Engineer: Which surface does this nanobody cover on its target, a Leptospira LexA repressor DNA-binding domain-containing protein?

Target sequence: MQVQETKSRITKKFADPKLNGLTELQSSTIEYIDEFIRTQQLPPTIREIALYYGVTTKTISGRLLGIERKGFLKILPRISRGIILTESARLYLAESRDVV

Starting nanobody: QVQLQESGGGLVQAGGSLRLSCAASGSLSIPLSMDWDRQAPGKQRELVATIRRFGRTYYADSVKGRFTISRDNAKNTVYLQMNSLKPEDTAVYYCNANFLVGGELVEEYWGQGTQVTVSS

Folding the sequences together gives this model.
Amino acid sequence: MQVQETKSRITKKFADPKLNGLTELQSSTIEYIDEFIRTQQLPPTIREIALYYGVTTKTISGRLLGIERKGFLKILPRISRGIILTESARLYLAESRDVV
Amino acid sequence: QVQLQESGGGLVQAGGSLRLSCAASGSLSIPLSMDWDRQAPGKQRELVATIRRFGRTYYADSVKGRFTISRDNAKNTVYLQMNSLKPEDTAVYYCNANFLVGGELVEEYWGQGTQVTVSS
Repeated sequence: MQVQETKSRITKKFADPKLNGLTELQSSTIEYIDEFIRTQQLPPTIREIALYYGVTTKTISGRLLGIERKGFLKILPRISRGIILTESARLYLAESRDVV
Repeated sequence: QVQLQESGGGLVQAGGSLRLSCAASGSLSIPLSMDWDRQAPGKQRELVATIRRFGRTYYADSVKGRFTISRDNAKNTVYLQMNSLKPEDTAVYYCNANFLVGGELVEEYWGQGTQVTVSS
């Protein structure tokens, strides 16, 4: 059995099976986009996502391309707020939030 | 540096309830998720429940409908409400959290565990 550590630091960049093959960061980004759409009634811009994560727009563009390559979103080129969540993202997001 | 402290474990009869708590302390980036895992003697550690930053939850099939994960942001604490407990729920329960560092790195932290024992 692995020794339990209360202060360990582990860098995670691998896909996580509980996240439908997405990394933690990719899943976080999809969930943020969904939350933004639910509250603001339109997708965020790349700049808004970058501000939320405290990174450059280039970093977010690269992350979104990775997510798009996995089939969880599409980016409409040269369209403001052109992020579209796919059916795969909808299935991921439809996992139960409450079971009572 | 993040520290996680579990509490609320104990001995309970089958059919009973317990509520576990996991308090997080320390200064860090935004947490992406907090999990409860469990490990019974002679078995591998298994994921029990997860709560994600925007409130999405996931449960192992073995606990769906009986366990509920929730969060109190004011106390920086995550709870696991365990109802209709069965002897097979007996295990050490561990809190786990995933934090974003520097916008691109994920760091994982574990608590020391709390024992739950369900008698027949």

Analyst: It covers an acidic helical face around target E24 and E31, a nearby lysine, K18, and stretches near both ends of the chain. CDR2 lies against E31, while CDR3 runs along the N-terminal strand. All structures and outcomes here are computed, and none comes from an assay. Numbering is sequential along each chain, not by an antibody scheme.

Engineer: What happens with S33Y+Y58N+E107V in the nanobody?

Analyst: That mutant is a poorer predicted binder than the start. In CDR1, Y33 rests against target E24, which serine only grazed, while position 58 in CDR2 stays peripheral. CDR3's V107 gives up a salt bridge to target R9, though binder E108 takes it over. The pose shifts and binder D35 loses its bridge to target K18, which may contribute.

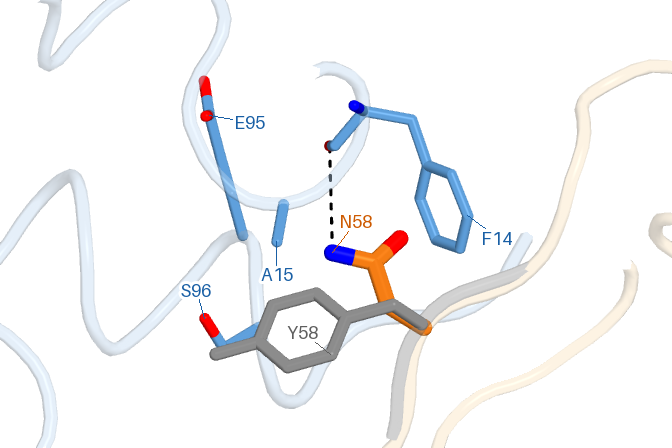
Y58N near target E95 and S96, with the old binder laid onto the new pose, the old side chain gray, the new one orange and target residues blue. In every panel, a dashed line is a polar contact in that particular model; a bond that most other predictions lack is treated as absent in the text.

Engineer: And G55R+R56W+Y109N?

Analyst: A far poorer predicted binder, with no reliable pose. Binder G55 had no steady contact, but R56 paired with target E31, and Y109 lay against target K7 and S8. Losing that charge pair or the aromatic ring could matter, but I cannot separate the effects.

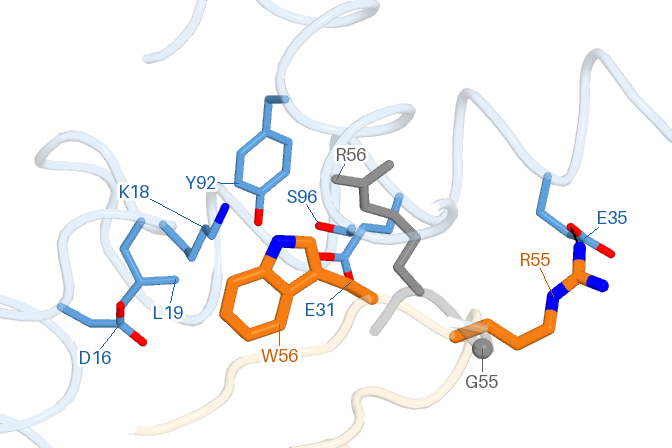
R56W and G55R near target E31, E35, Y92 and S96.

Engineer: What about N98R+E104D+L105S, all in CDR3?

Analyst: This is a better predicted binder and becomes the best design so far. R98 keeps asparagine's packing on target E24 and adds a salt bridge, despite lying near the positive target K18. D104 trades contact with target T59 for a bridge to target R63, and position 105 stays marginal. The new charge pairs plausibly help.

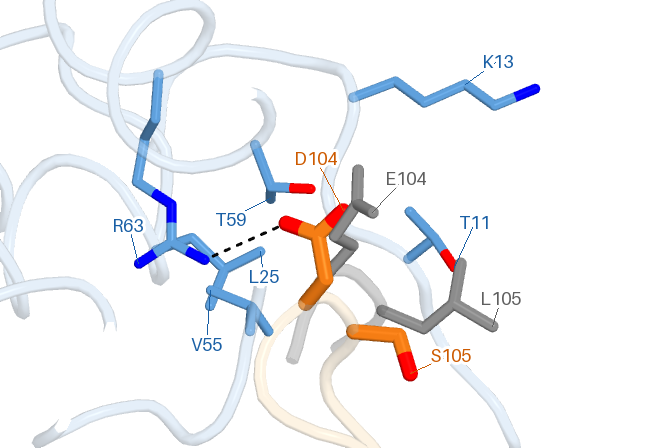
E104D and L105S near target L25, T59 and R63.

Engineer: On that background, how does G103P+V106T+E107A fare?

Analyst: It comes out a poorer predicted binder. Proline, which has no backbone NH, loses glycine's hydrogen bond to target R63. T106 still sits on target E24 and L25, but A107 drops the bridge to target R9. The pose moves and neighboring strand contacts disappear, suggesting a disturbed CDR3.

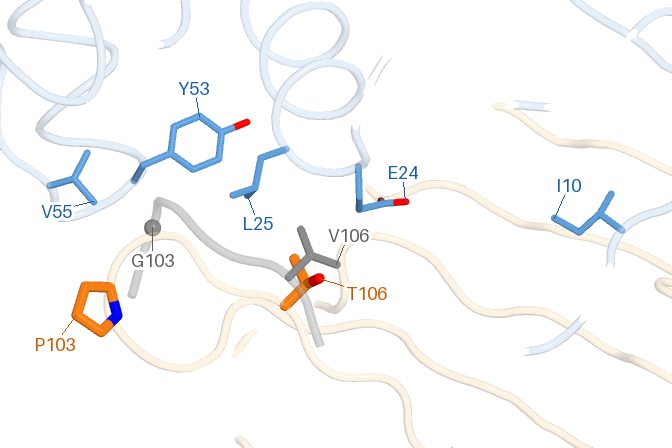
V106T and G103P near target E24, L25 and V55.

Engineer: What does S33D+R53L+T57D do?

Analyst: It gives a much poorer predicted binder that cannot be placed with confidence. Binder R53 had hydrogen-bonded to target Y52, which leucine's side chain cannot do. The aspartates replace lightly touching residues near target E24 and E95, so repulsion is also possible.

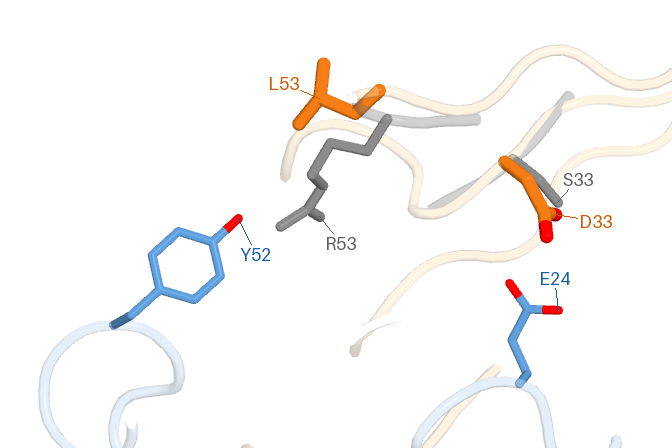
S33D and R53L near target E24 and Y52, with the mutant laid onto the earlier pose.

Engineer: And F54K+L100F+V106D?

Analyst: This is also a far poorer predicted binder, without a dependable pose. Binder F54 lay across target E31, Y32 and E35, L100 against target Y53, and V106 on target E24 and L25. Putting charges in place of nonpolar packing may be costly, particularly an aspartate beside a glutamate.

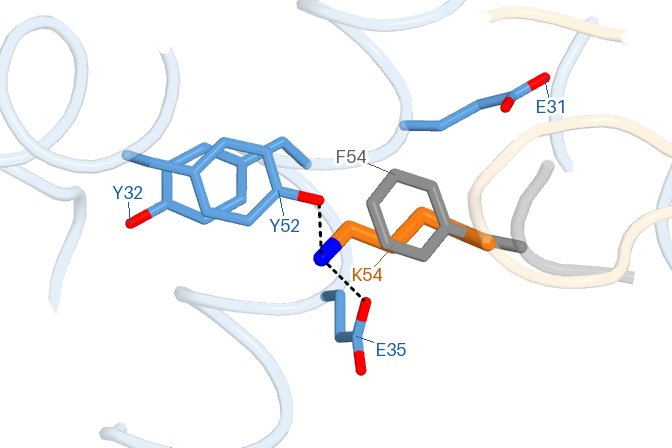
F54K near target E31, Y32, E35 and Y52.

Engineer: How about Y58R+L100Q+E107A?

Analyst: The result is a better predicted binder, now the best design so far. Where tyrosine only brushed target S96, R58 forms a salt bridge with target E95 and hydrogen-bonds to the target's K18 backbone. Q100 swaps packing on target Y53 for a bond to its backbone and rests on target L25. Binder S33 also gains a bond to target E24. These additions may outweigh A107 losing the bridge to target R9.

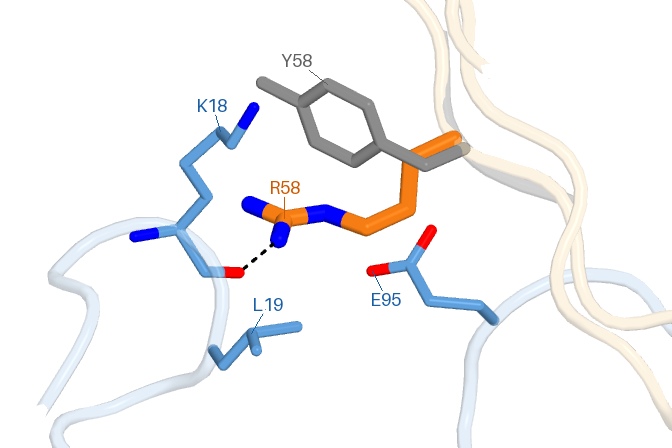
Y58R near target K18, L19 and E95.

Engineer: Building on that, what of R56L+V106T+A107V?

Analyst: It is about as good a predicted binder, so the mutations are not kept. Binder R56, by now paired with target D34, also sat near the like-charged target R97. Leucine loses both the bridge and the repulsion, and packs against target E31, L93, S96 and R97, perhaps an even trade. T106 keeps most of valine's contacts, and V107 meets target I10.

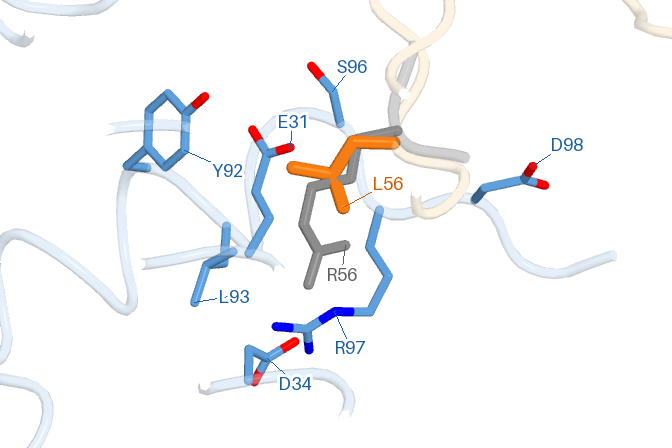
R56L near target E31, D34, L93 and R97.

Engineer: What comes of L32I+T57R+V106I?

Analyst: A poorer predicted binder than the best design so far. I32 leaves target E24 and L25 for S28, and R57 loses threonine's backbone bond to target S96. I106 largely preserves valine's contacts, so the other mutations look likelier causes. The bridge from binder D35 to target K18 also goes.

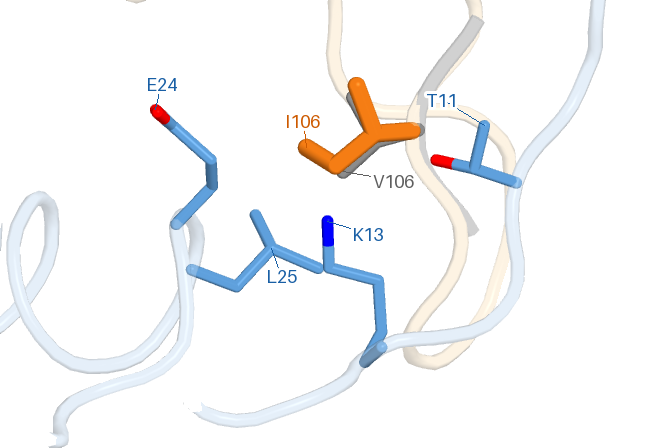
V106I near target T11, E24 and L25.

Engineer: And L32Y+F54I+S105D?

Analyst: That too is a poorer predicted binder. Binder Y32 keeps leucine's packing and adds a hydrogen bond to target E24, but I54 no longer reaches target E35, and D105 hardly touches anything. The pose shifts, breaking the bridges from binder D35 to target K18 and binder R52 to target E24, which may outweigh the gain.

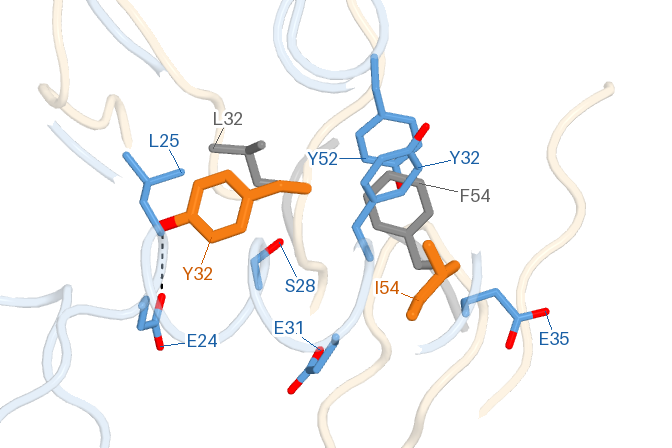
F54I and L32Y near target E24, L25, E31 and E35, with the old binder laid onto the new pose.

Engineer: How does F54W+S105A+Y109F compare?

Analyst: It makes a poorer predicted binder. W54 retains phenylalanine's partners and adds target S28, A105 settles against target K12, and F109 lies on target T6 and S8 as tyrosine did. The contacts do not explain the decline.

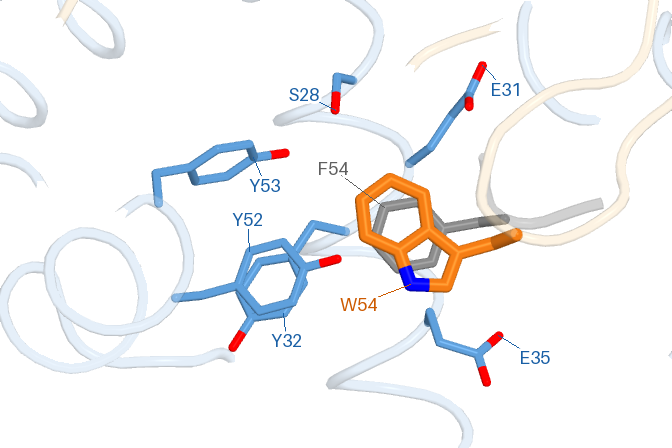
F54W near target S28, E31, Y32, E35 and Y52.

Engineer: What about R53V+R56A+G103L?

Analyst: This mutant is a far poorer predicted binder. A56 loses arginine's bridge to target D34 and its hold on target L93, without the replacement packing that leucine offered. Position 53 touches only lightly before and after, while L103 keeps the backbone bond to target R63 and adds contact with target V55. Emptying position 56 is a plausible cause, alongside the lost bridge from binder D35 to target K18.

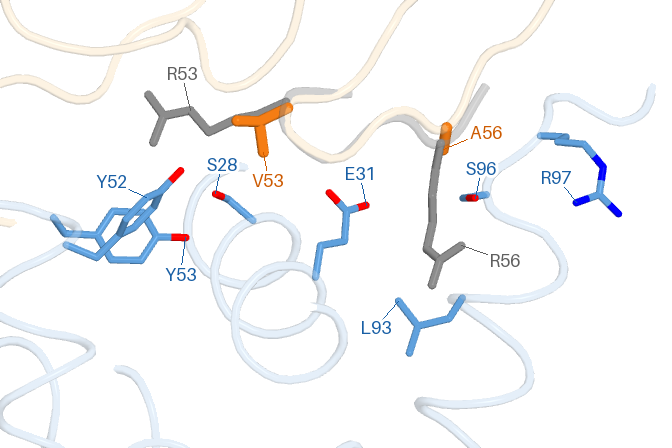
R56A and R53V near target Y52, L93 and S96.

Engineer: And L32T+R58S+E108P?

Analyst: No credible pose emerges for this much poorer predicted binder. Threonine replaces the leucine on target E24 and L25, and serine cannot reproduce binder R58's bridge to target E95. Binder E108 held target R9 through both backbone and charge, and proline probably disrupts that strand pairing.

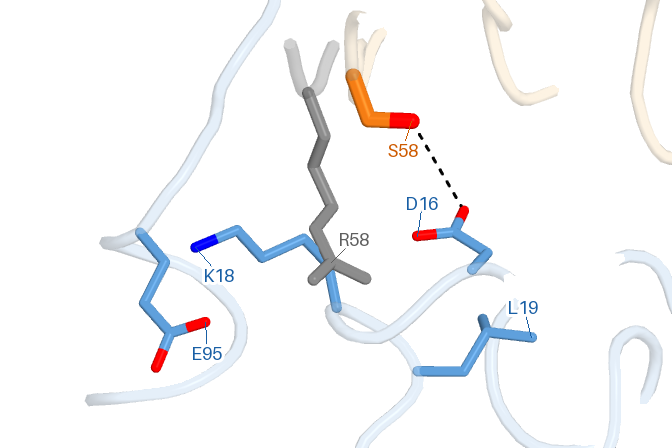
R58S near target K18, L19 and E95.

Engineer: Where does G55D+R98F+Y109F land?

Analyst: As a predicted binder it is level with the best design so far, which stays in place. D55 loses glycine's backbone bond to target D98, and F109 keeps tyrosine's contacts. F98 still packs on target E24, shedding both the salt bridge and the repulsion from target K18, so those effects may roughly cancel.

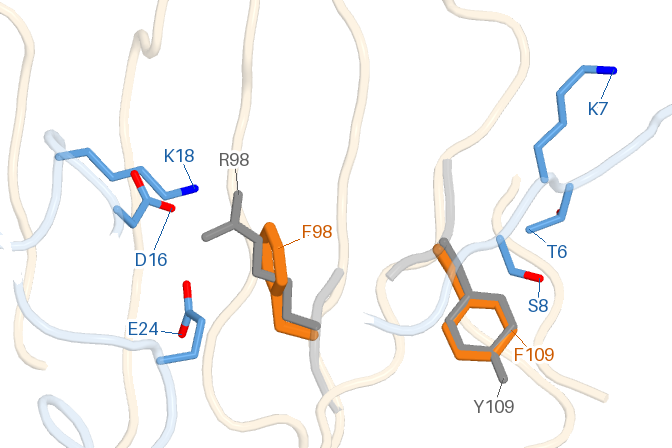
Y109F and R98F near target T6, S8, K18 and E24.

Engineer: What happens with L32V+Q100F+Y109N?

Analyst: We get a far poorer predicted binder. The shorter V32 only skims target E24. F100 spreads over target E24, L25 and S28 but loses the bond to the target's Y53 backbone. N109 hydrogen-bonds to target S8 yet leaves T6. The added contacts apparently fail to make up for the losses.

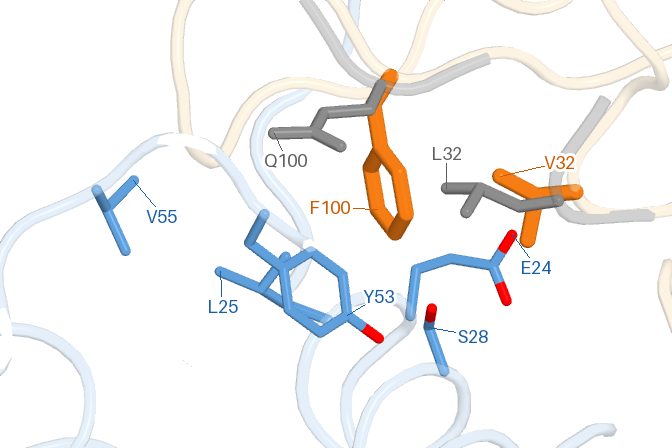
Q100F and L32V near target E24, L25, S28 and Y53.

Engineer: How about D35V+D104L+Y109I?

Analyst: Again a much poorer predicted binder, with its placement unresolved. Valine cannot make binder D35's bridge to target K18, leucine removes an acid beside target K13, and isoleucine replaces the ring on target T6 and S8. Any of these could contribute.

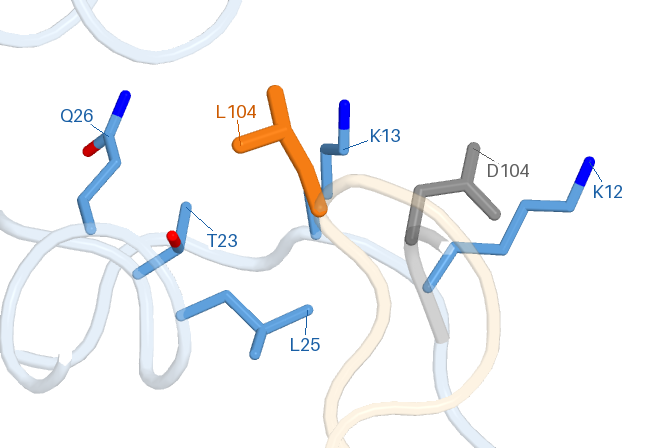
D104L near target K12, K13 and L25, with the mutant laid onto the earlier pose.

Engineer: And D35S+R52K+R98M?

Analyst: It is a poorer predicted binder. S35 loses target K18. K52 keeps the bridge to target E24 and adds a bond to target S27, but no longer bridges target E31. M98 packs on target E24 without arginine's charge. Since phenylalanine was tolerated there, I suspect the other losses more.

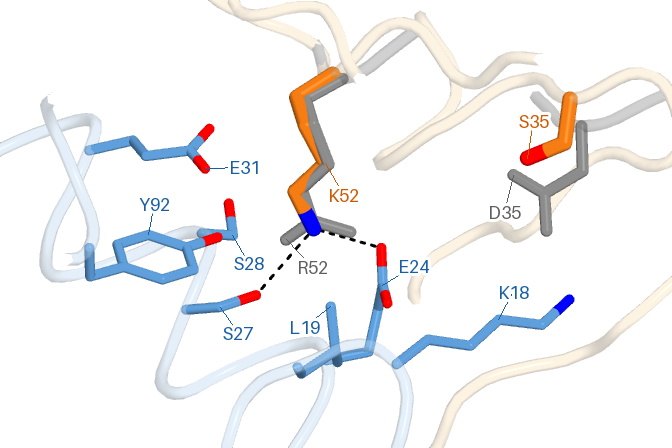
R52K and D35S near target K18, E24, S27 and E31.

Engineer: Which design is best overall?

Analyst: The one carrying Y58R+N98R+L100Q+E104D+L105S+E107A. It is a far better predicted binder than the start, though its modelled interface is only moderately certain.

Final nanobody: QVQLQESGGGLVQAGGSLRLSCAASGSLSIPLSMDWDRQAPGKQRELVATIRRFGRTRYADSVKGRFTISRDNAKNTVYLQMNSLKPEDTAVYYCNARFQVGGDSVAEYWGQGTQVTVSS

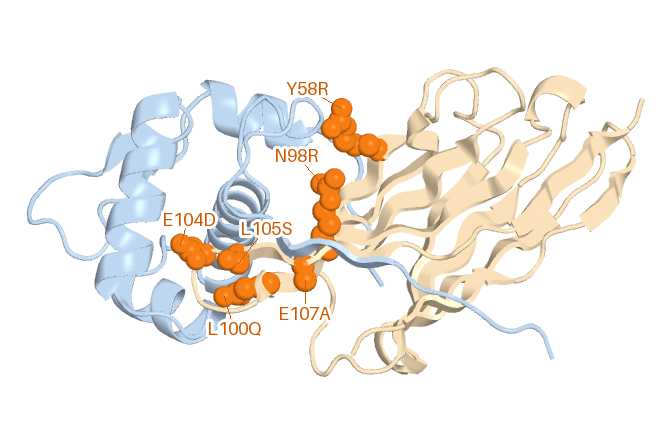
The final complex, with the target pale blue, the binder pale orange and side chains that differ from the start as orange spheres.

Engineer: So what does this target want from a binder?

Analyst: The predictions favor matched charges around well-fitted packing, though every mutation came in a group, so individual roles are inferred. On the binder, they favor R52 bridging target E24 and E31, R58 reaching target E95, and D35 pairing with target K18. Packing comes from binder L32 and V106 on target E24 and L25, F54 beside target Y32, and an aromatic ring at 109. Binder Q100 bonds to the target's Y53 backbone, while V106, E108 and W110 pair with its N-terminal strand.

Binder positions 56 and 98 seem more flexible, taking arginine or, respectively, leucine and phenylalanine, and position 107 needs no acid. The predictions argue against new acids facing target E24, proline at binder 103 or 108, alanine at 56, phenylalanine at 100, and replacing binder L32, D35, R53 or F54.